# Antibody contacts on a Burkholderiales tetratricopeptide repeat protein

The covered surface of this tetratricopeptide repeat protein combines a patch of aromatic and aliphatic side chains on its helices with loops bearing both hydrophobic and charged residues. The binder is an antibody Fv. All structures are predictions, and every binding outcome is inferred from them without measurement.

Target: MPTHWPAAQAGDHAGALRDAEALTRAHPTRSAGDWFNLGFLLEAAGRLADAEPAFRRALELDPKLDRAWYGLGLTLIRLHRFDDAVVALRRNTELQPMSPYGWYQLARVHMDRHEPDETLRIIRHLKGFEPKVAAQLERETGLQA

Starting Fv: VH: EVQLVESGGGLVQPGGSLRLSCAASGFTLSDYWMSWVRQAPGKGLEWVSVIGSDGSTYYADSVKGRFTISRHNSKNTLYLQMNSLRAEDTAVYYCARRYQGDDVWGQGTTVTVSS VL: DIVMTQSPSFLSASVGDRVTITCRASQGVYEFLAWYQQKPGKAPKLLIYAADILESGVPSRFSGSGSGTEFTLTISSLQPEDFATYYCQQSADYSSYTFGQGTKLEIK

The two are predicted to dock like this:
């Protein structure tokens, strides 16, 4: 099972979050990476409603920043906005079609949406180039492609 | 068998140019992100450049404006055009396929920039 | 750029020892972290991708853990062929795929 780091220990990252907030406030158009980092830290702190606009700001500056599409997708999953999560994760898979990261999360979101046929399609797709990830999805979902 | 073979390295003077080639076999190069990674003598790995499957290109700050990554899809070959070479560009240059990390590497080609 | 910092930079150990190498990212990289082994005069070899997934053909004594900003490579019982230099690399920023500075693992 892929490990998602639960929200970071608050003391370890509180300074980083303050610095990221100050940086993006002072230099709001400097870097998509700055907004991505803020979104990442906000999501880790459980401030999901604040994380989403930070990731979207990163994507306004750089629509090809695939880690920001991925982070947005994870944030939307935690917000239980599964339709929107599918959109973000599809963008990630379009940017990196041979990477299993976005495909794995997309398959999981389709299960959250009660769409096992979509998950099966993704599992069959992954069998062609990432059979270990496909097998993991079969175990986790109980589906057999 | 999946394989990458670099060529085109050599001795060049500062300010000179060199074009590296990386021939791919066993897979379609344009389906993957492809990268150049270099290693100066006795030093660690340094990422140099990447070309995405969509043709997008990215460069390390140290080579921006001097190096150009490209590919020729019908030849299944990746290139690195290196202009305005400096002594600090001296390294073994590897091409690598980006699939789950850099999963396939060539054996490298040596570039020496020296007066 | 996302700076990757490995610790330790050098490590001396005996065959049979358990070894842990850490990698810290300056920004979040999620699970987009790979580990490589490199022996002198050879190209690097991918060991682990997605932070904790072993590449095909890599011995099970190698394992990875972590997510976000802190990652660990563990070798559970060192073998003679494991003495090498190890690198982490993030791929969360496809415009800058930076490596850690490396950890040289030497025989004691």
């Amino acid at each position: 099972m892929p490990t998602h780091w639960p929200a970071a220990q608050a003391g370890d990252h509180a300074g980083a979050l303050r610095d990221a907030e100050a940086l993006t406030r002072a230099h709001p158009t400097r870097s998509a990476g700055d907004w991505f980092n803020l979104g990442f830290l906000l999501e880790a702190a459980g401030r999901l409603a604040d994380a989403e606009p930070a990731f979207r700001r990163a994507l306004e500056l750089d629509p090809k920043l695939d880690r920001a599409w991925y982070g947005l997708g994870l944030t939307l999953i935690r917000l239980h906005r599964f339709d929107d999560a599918v959109v973000a994760l599809r963008r990630n898979t379009e940017l990196q079609p041979m990477s299993p990261y976005g495909w794995y999360q997309l398959a999981r979101v389709h299960m959250d949406r009660h769409e096992p046929d979509e998950t099966l399609r993704i599992i069959r797709h992954l069998k062609g180039f990432e059979p270990k990830v496909a097998a993991q999805l079969e175990r986790e979902t109980g589906l057999q492609a | 068998e999946v394989q990458l073979v670099e060529s085109g390295g050599g001795l060049v003077q500062p300010g000179g140019s060199l074009r590296l080639s990386c021939a791919a076999s066993g897979f379609t190069l344009s389906d993957y992100w492809m990268s150049w990674v270099r290693q100066a003598p006795g030093k660690g790995l340094e990422w140099v450049s990447v070309i995405g499957s969509d043709g997008s290109t990215y460069y390390a700050d140290s080579v921006k404006g001097r190096f150009t990554i490209s590919r020729h899809n019908s030849k299944n070959t990746l290139y690195l055009q290196m202009n305005s070479l400096r002594a600090e560009d001296t390294a073994v240059y590897y091409c690598a396929r980006r699939y789950q990390g850099d999963d396939v590497w060539g054996q490298g080609t040596t570039v020496t920039v020296s007066s | 750029d996302i700076v990757m910092t490995q610790s330790p930079s050098f490590l001396s150990a005996s065959v049979g020892d358990r070894v842990t190498i850490t990698c810290r990212a300056s920004q979040g990289v999620y699970e987009f972290l790979a580990w490589y082994q490199q022996k002198p005069g050879k190209a690097p070899k991918l060991l682990i991708y997605a932070a904790d997934i072993l590449e095909s053909g890599v011995p099970s004594r190698f394992s990875g853990s972590g997510s976000g900003t802190e990652f660990t490579l563990t070798i559970s019982s060192l073998q003679p062929e494991d003495f090498a230099t190890y690198y982490c690399q993030q791929s969360a920023d496809y415009s800058s795929y930076t490596f850690g500075q490396g950890t040289k693992l030497e025989i004691k």

Numbering is sequential along each chain. Binder residues are marked heavy or light, and unmarked residues belong to the target. Each mutant is compared with its parent, the best design so far.

## The heavy-chain loops and light CDR-L1

Heavy S56Y/Q100Y with light L54Y scores level with the parent and is not kept. Heavy Y56 trades a hydrogen bond to K64 for packing, while heavy Y100 loses the bond to the M98 backbone and lies against P100 and E130. Light Y54 only grazes K132. New packing may offset the lost bonds.

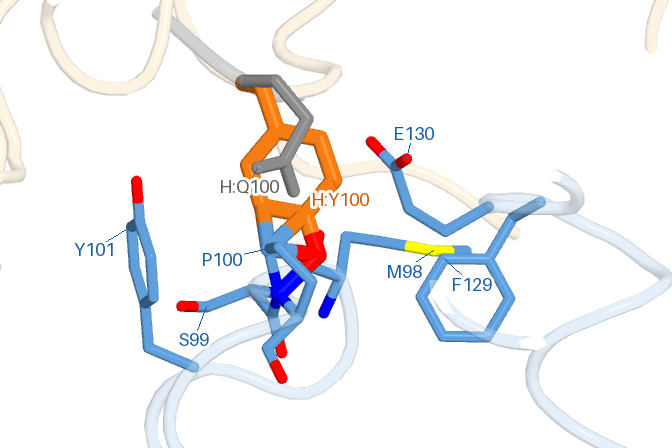
Heavy Q100Y near M98, P100 and E130, with the old side chain gray, the new one orange and target residues blue. Dashes in these pictures mark polar contacts in a single prediction; the text follows the consensus of the predictions, so the two can differ.

Light F32L is predicted to impair binding. The parent's phenylalanine rests against Y70 and Y101, and the mutant cannot be placed reliably. Branched leucine may fit these rings poorly.

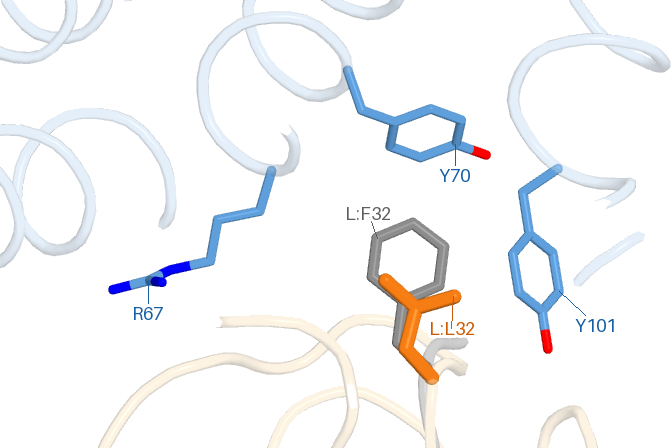
Light F32L beside R67, Y70 and Y101.

Heavy D54F is expected to reduce affinity. The swap removes the carboxylate that forms a salt bridge with K64, a plausible cause, although the mutant's placement is uncertain.

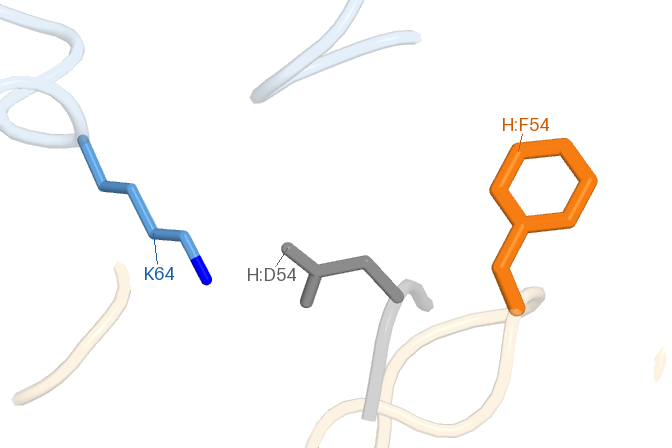
Heavy D54F beside K64.

Light Y30V/D52F/A92D scores far below the parent and yields no dependable pose. In the parent, light Y30 covers F36, F40, Y70, G71 and L74, light A92 meets R67, and light D52 brushes M1. Valine is probably too small for the aromatic patch, but its effect is not isolated.

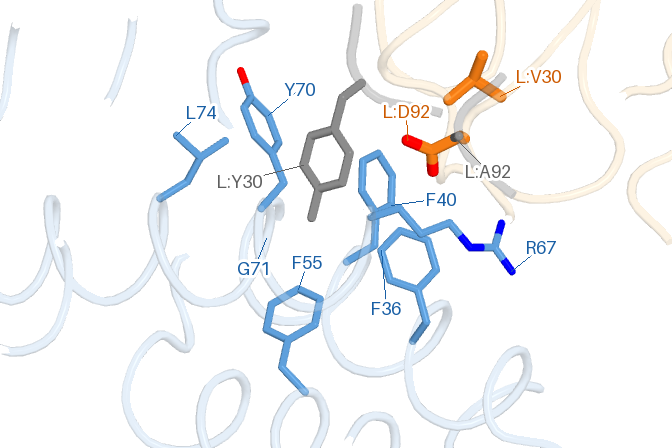
Light Y30V/A92D near F36, F40, R67 and Y70, with the mutant laid onto the parent's pose.

Heavy D54M/Q100Y with light A92Y is expected to be a much weaker binder. It replaces the side chains bonded to K64 and the M98 backbone and adds bulk beside R67. Any of these could contribute, as the new contacts are unresolved.

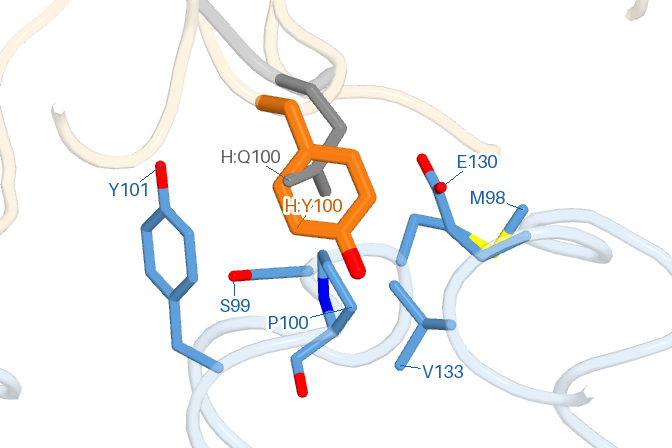
Heavy Q100Y near M98, P100 and E130, with the mutant laid onto the parent's pose.

Heavy S53Q leaves predicted binding about the same. Neither serine nor glutamine engages the target consistently, and the starting design remains the parent.

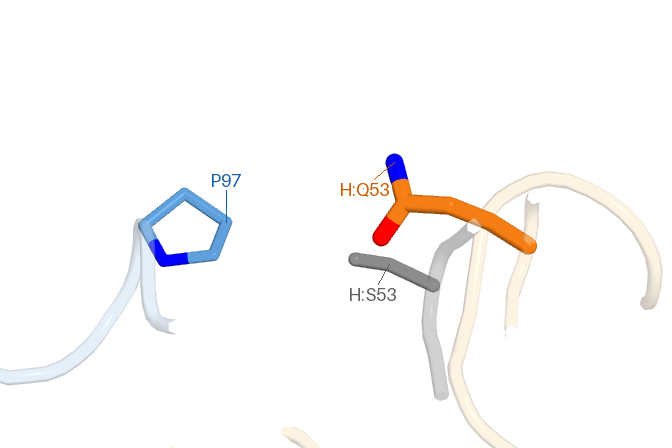
Heavy S53Q near P97.

## The aromatic patch around F36 and Y70

With light Y30W/F32M/Y94S, the modelled interface improves greatly, and this mutant becomes the parent. Light W30 keeps the tyrosine's partners and adds R67, while flexible light M32 still meets Y70 and Y101. Light S94 replaces packing against D66 with side-chain and backbone hydrogen bonds, and also touches Q96. Light E31 loses its hydrogen bond to Y70. The broader ring and new polar bonds plausibly outweigh that loss, though no single swap can be credited.

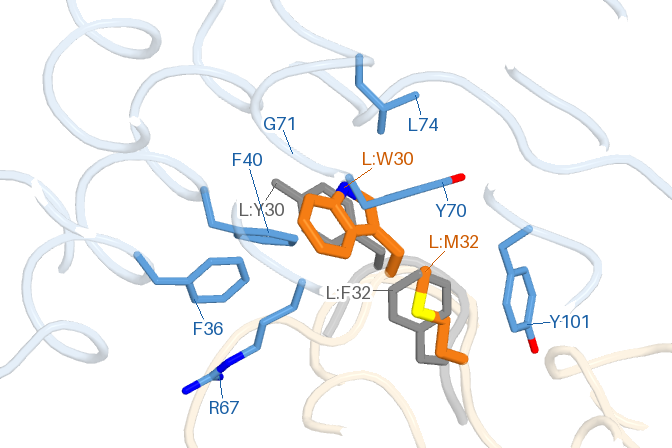
Light Y30W/F32M among F36, F40, R67, Y70, L74 and Y101.

Heavy Y32H/Y99F with light W30V is predicted to impair binding severely, and its pose is uncertain. In the parent, heavy Y32 has no stable contact and heavy Y99 only skims F129 and P131. Losing the extensively packed light W30 is therefore the likeliest cause, consistent with the earlier mutant carrying valine here.

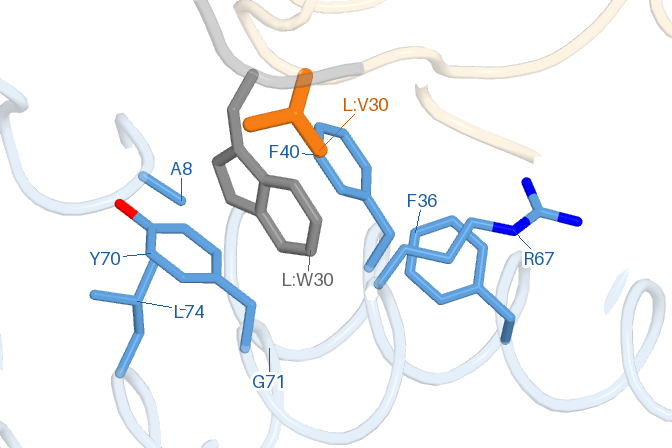
Light W30V near F36, F40 and Y70, with the mutant laid onto the parent's pose.

## Heavy CDR-H2 and the surface around H125 and P97

Heavy S53Y is expected to enhance affinity and is carried forward. Where serine made no lasting contact, tyrosine hydrogen-bonds to the H125 backbone and lies against G128. Its long, rigid side chain apparently bridges a gap that glutamine did not in the earlier parent. Elsewhere, heavy Q100 gains a hydrogen bond to E130, and light D93 a salt bridge with R67.

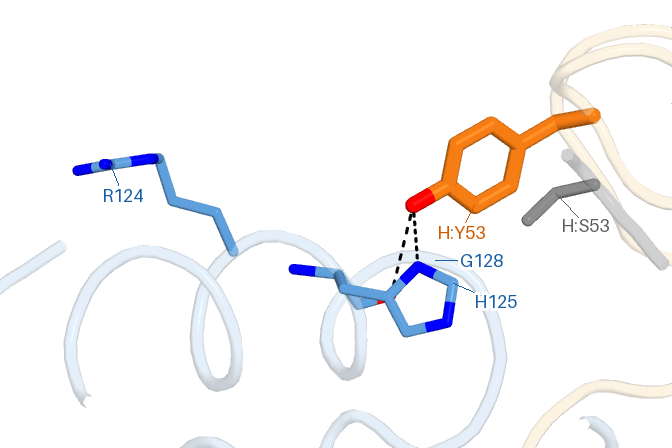
Heavy S53Y near R124, H125 and G128, with the parent laid onto the mutant's pose.

Heavy Y58M/D102P with light Y49V/S91D scores above the parent and replaces it. Heavy M58 keeps the P97 contact and adds Q96, while heavy P102, like the aspartate, has no steady partner. Light V49 gives up faint contacts with E130 and K132, and light D91 exchanges a backbone hydrogen bond to Q96 for glancing contacts. These changes do not clearly explain the gain.

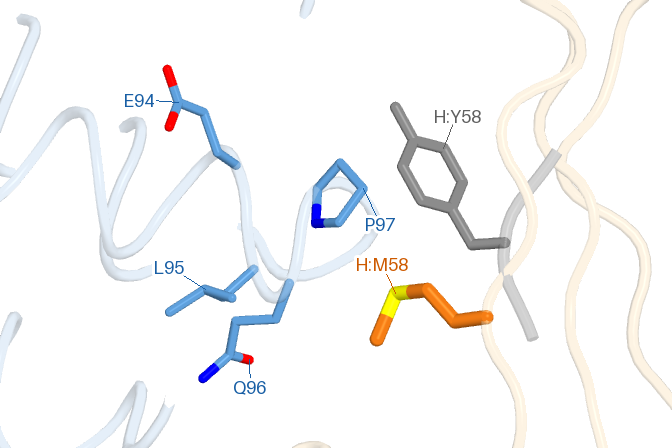
Heavy Y58M beside E94, L95, Q96 and P97.

## Around Y101, M98 and F129

With light A50L, the modelled interface deteriorates sharply. Alanine just reaches Y101, whereas leucine presses against P6 and Y101 and the pose shifts. Despite new bonds to E130 and Y101, packing is lost between heavy M58 and P97, heavy R98 and M98, and heavy Y99 and G128. The added bulk seems to displace the binder.

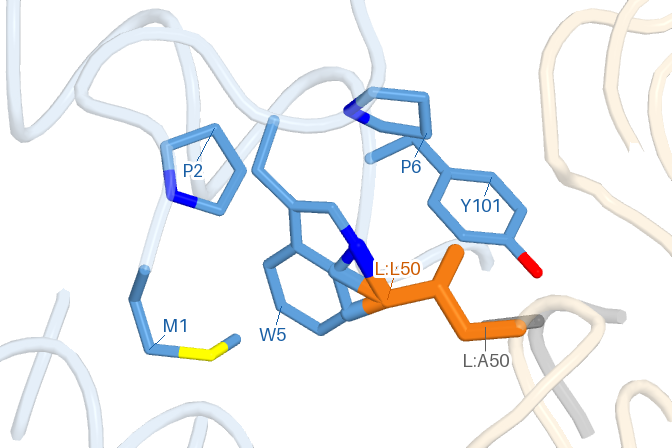
Light A50L near P2, W5, P6 and Y101.

Heavy Y32W/G101A with light Y97Q is expected to be a weaker binder. Heavy W32 reaches M98 and F129, but light Q97 loses M98 and heavy A101 loses a marginal E130 contact. Heavy W33 also releases F129, heavy V50 releases M98, and heavy Y53 loses its H125 backbone bond. The new packing apparently fails to compensate.

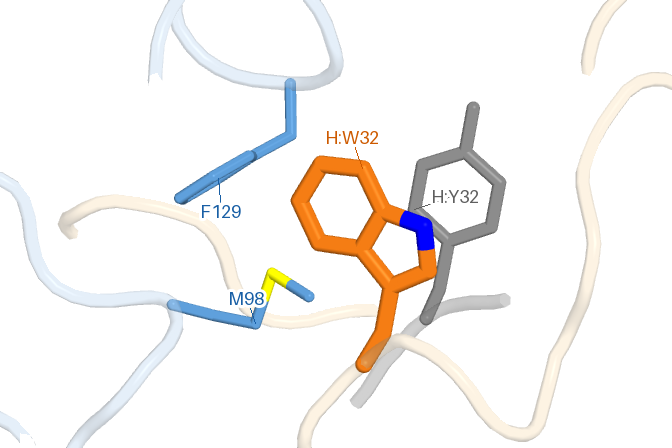
Heavy Y32W beside M98 and F129, with the parent laid onto the mutant's pose.

Heavy D31N/W33S with light A50V/D93P scores far below the parent. Heavy S33 retains little of the tryptophan's packing against P97, M98 and F129. Light P93 meets Q96 but forfeits the R67 salt bridge, while heavy N31 and light V50 remain marginal. The lost ring and lost charge are both plausible causes.

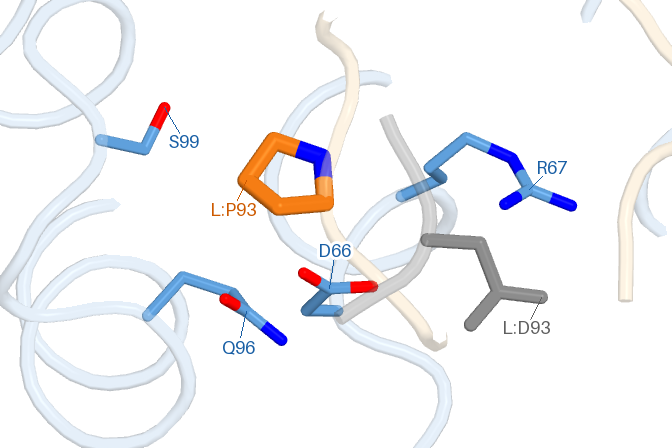
Light D93P near D66, R67, Q96 and S99.

## Light CDR-L1 near F40 and the heavy-chain contacts near G128

Heavy R98S/Y99R with light G28R is expected to reduce affinity greatly. Light R28 adds packing and hydrogen bonds around N37, F40 and R67, where glycine offered little. However, heavy S98 loses M98, heavy R99 leaves G128, F129 and P131, and bonds to the H125 and F129 backbones disappear. The heavy-chain losses seem to dominate.

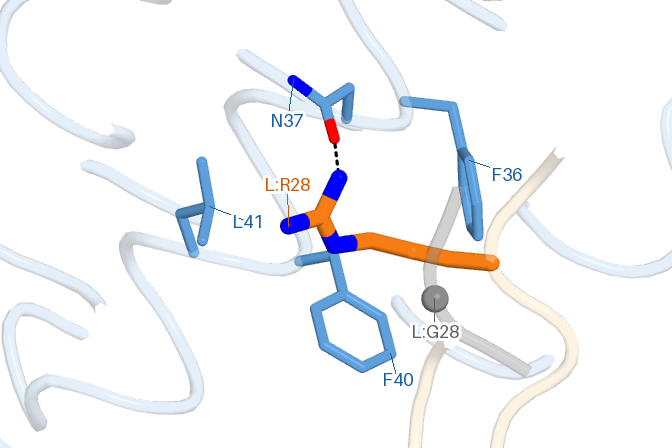
Light G28R beside F36, N37, F40 and L41.

Heavy Y53W with light Q27I/G28R/E31D is predicted to impair binding severely, and the binder adopts a different pose. Heavy W53 sits at L95 and P97 instead of H125. Light I27 lacks the glutamine's hydrogen bonds to G33 and R67, light R28 pairs with E43 but approaches the like-charged R78, and light D31 bonds to Y70. Removing polar anchors on both chains may permit the rearrangement.

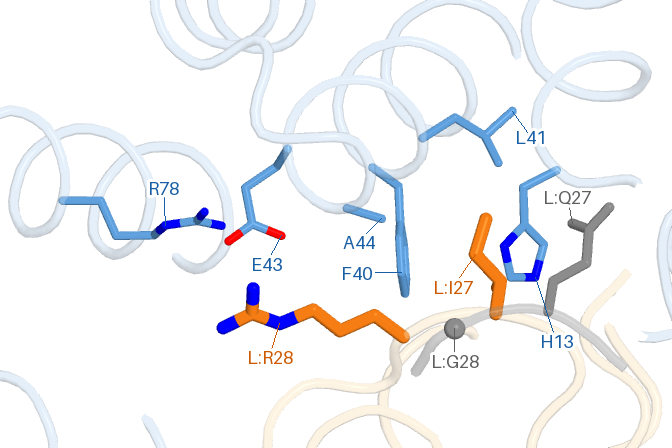
Light Q27I/G28R near H13, F40, E43 and R78, with the parent laid onto the mutant's pose.

## The whole interface

The best design carries heavy S53Y/Y58M/D102P and light Y30W/F32M/Y49V/S91D/Y94S, and is expected to be a much stronger binder than the starting Fv.

Final Fv: VH: EVQLVESGGGLVQPGGSLRLSCAASGFTLSDYWMSWVRQAPGKGLEWVSVIGYDGSTMYADSVKGRFTISRHNSKNTLYLQMNSLRAEDTAVYYCARRYQGPDVWGQGTTVTVSS VL: DIVMTQSPSFLSASVGDRVTITCRASQGVWEMLAWYQQKPGKAPKLLIVAADILESGVPSRFSGSGSGTEFTLTISSLQPEDFATYYCQQDADSSSYTFGQGTKLEIK

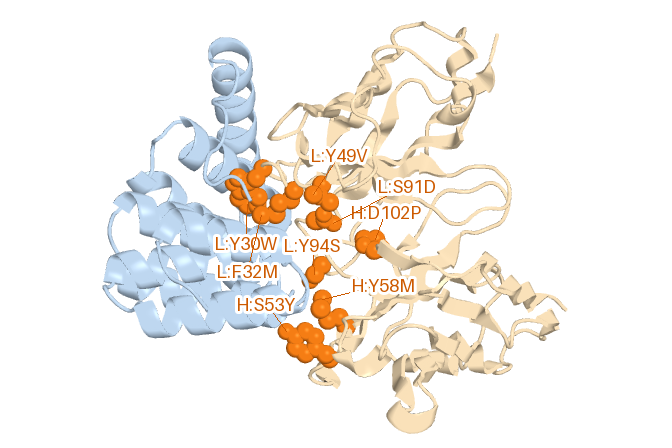
The final complex, with the target pale blue, the binder pale orange and side chains that differ from the start as orange spheres.

On the helical patch, the predictions favor a large aromatic at light 30, with methionine or phenylalanine at light 32 against Y70 and Y101. Polar partners surround them: glutamine at light 27 for G33 and R67, aspartate at light 93 for R67, and serine at light 94 for D66. Around P97, M98 and F129, they favor broad packing from heavy W33, heavy M58, heavy R98, heavy Y99 and light Y97, with heavy Y53 bonding to H125 and heavy Q100 to E130. Among the retained swaps, only heavy S53Y is supported in isolation.

The predictions disfavor leucine at light 32 or light 50, valine at light 30 and, in the starting design, hydrophobic replacements for heavy D54. They also argue against adding local contacts at the expense of the existing hold on M98, H125 and F129.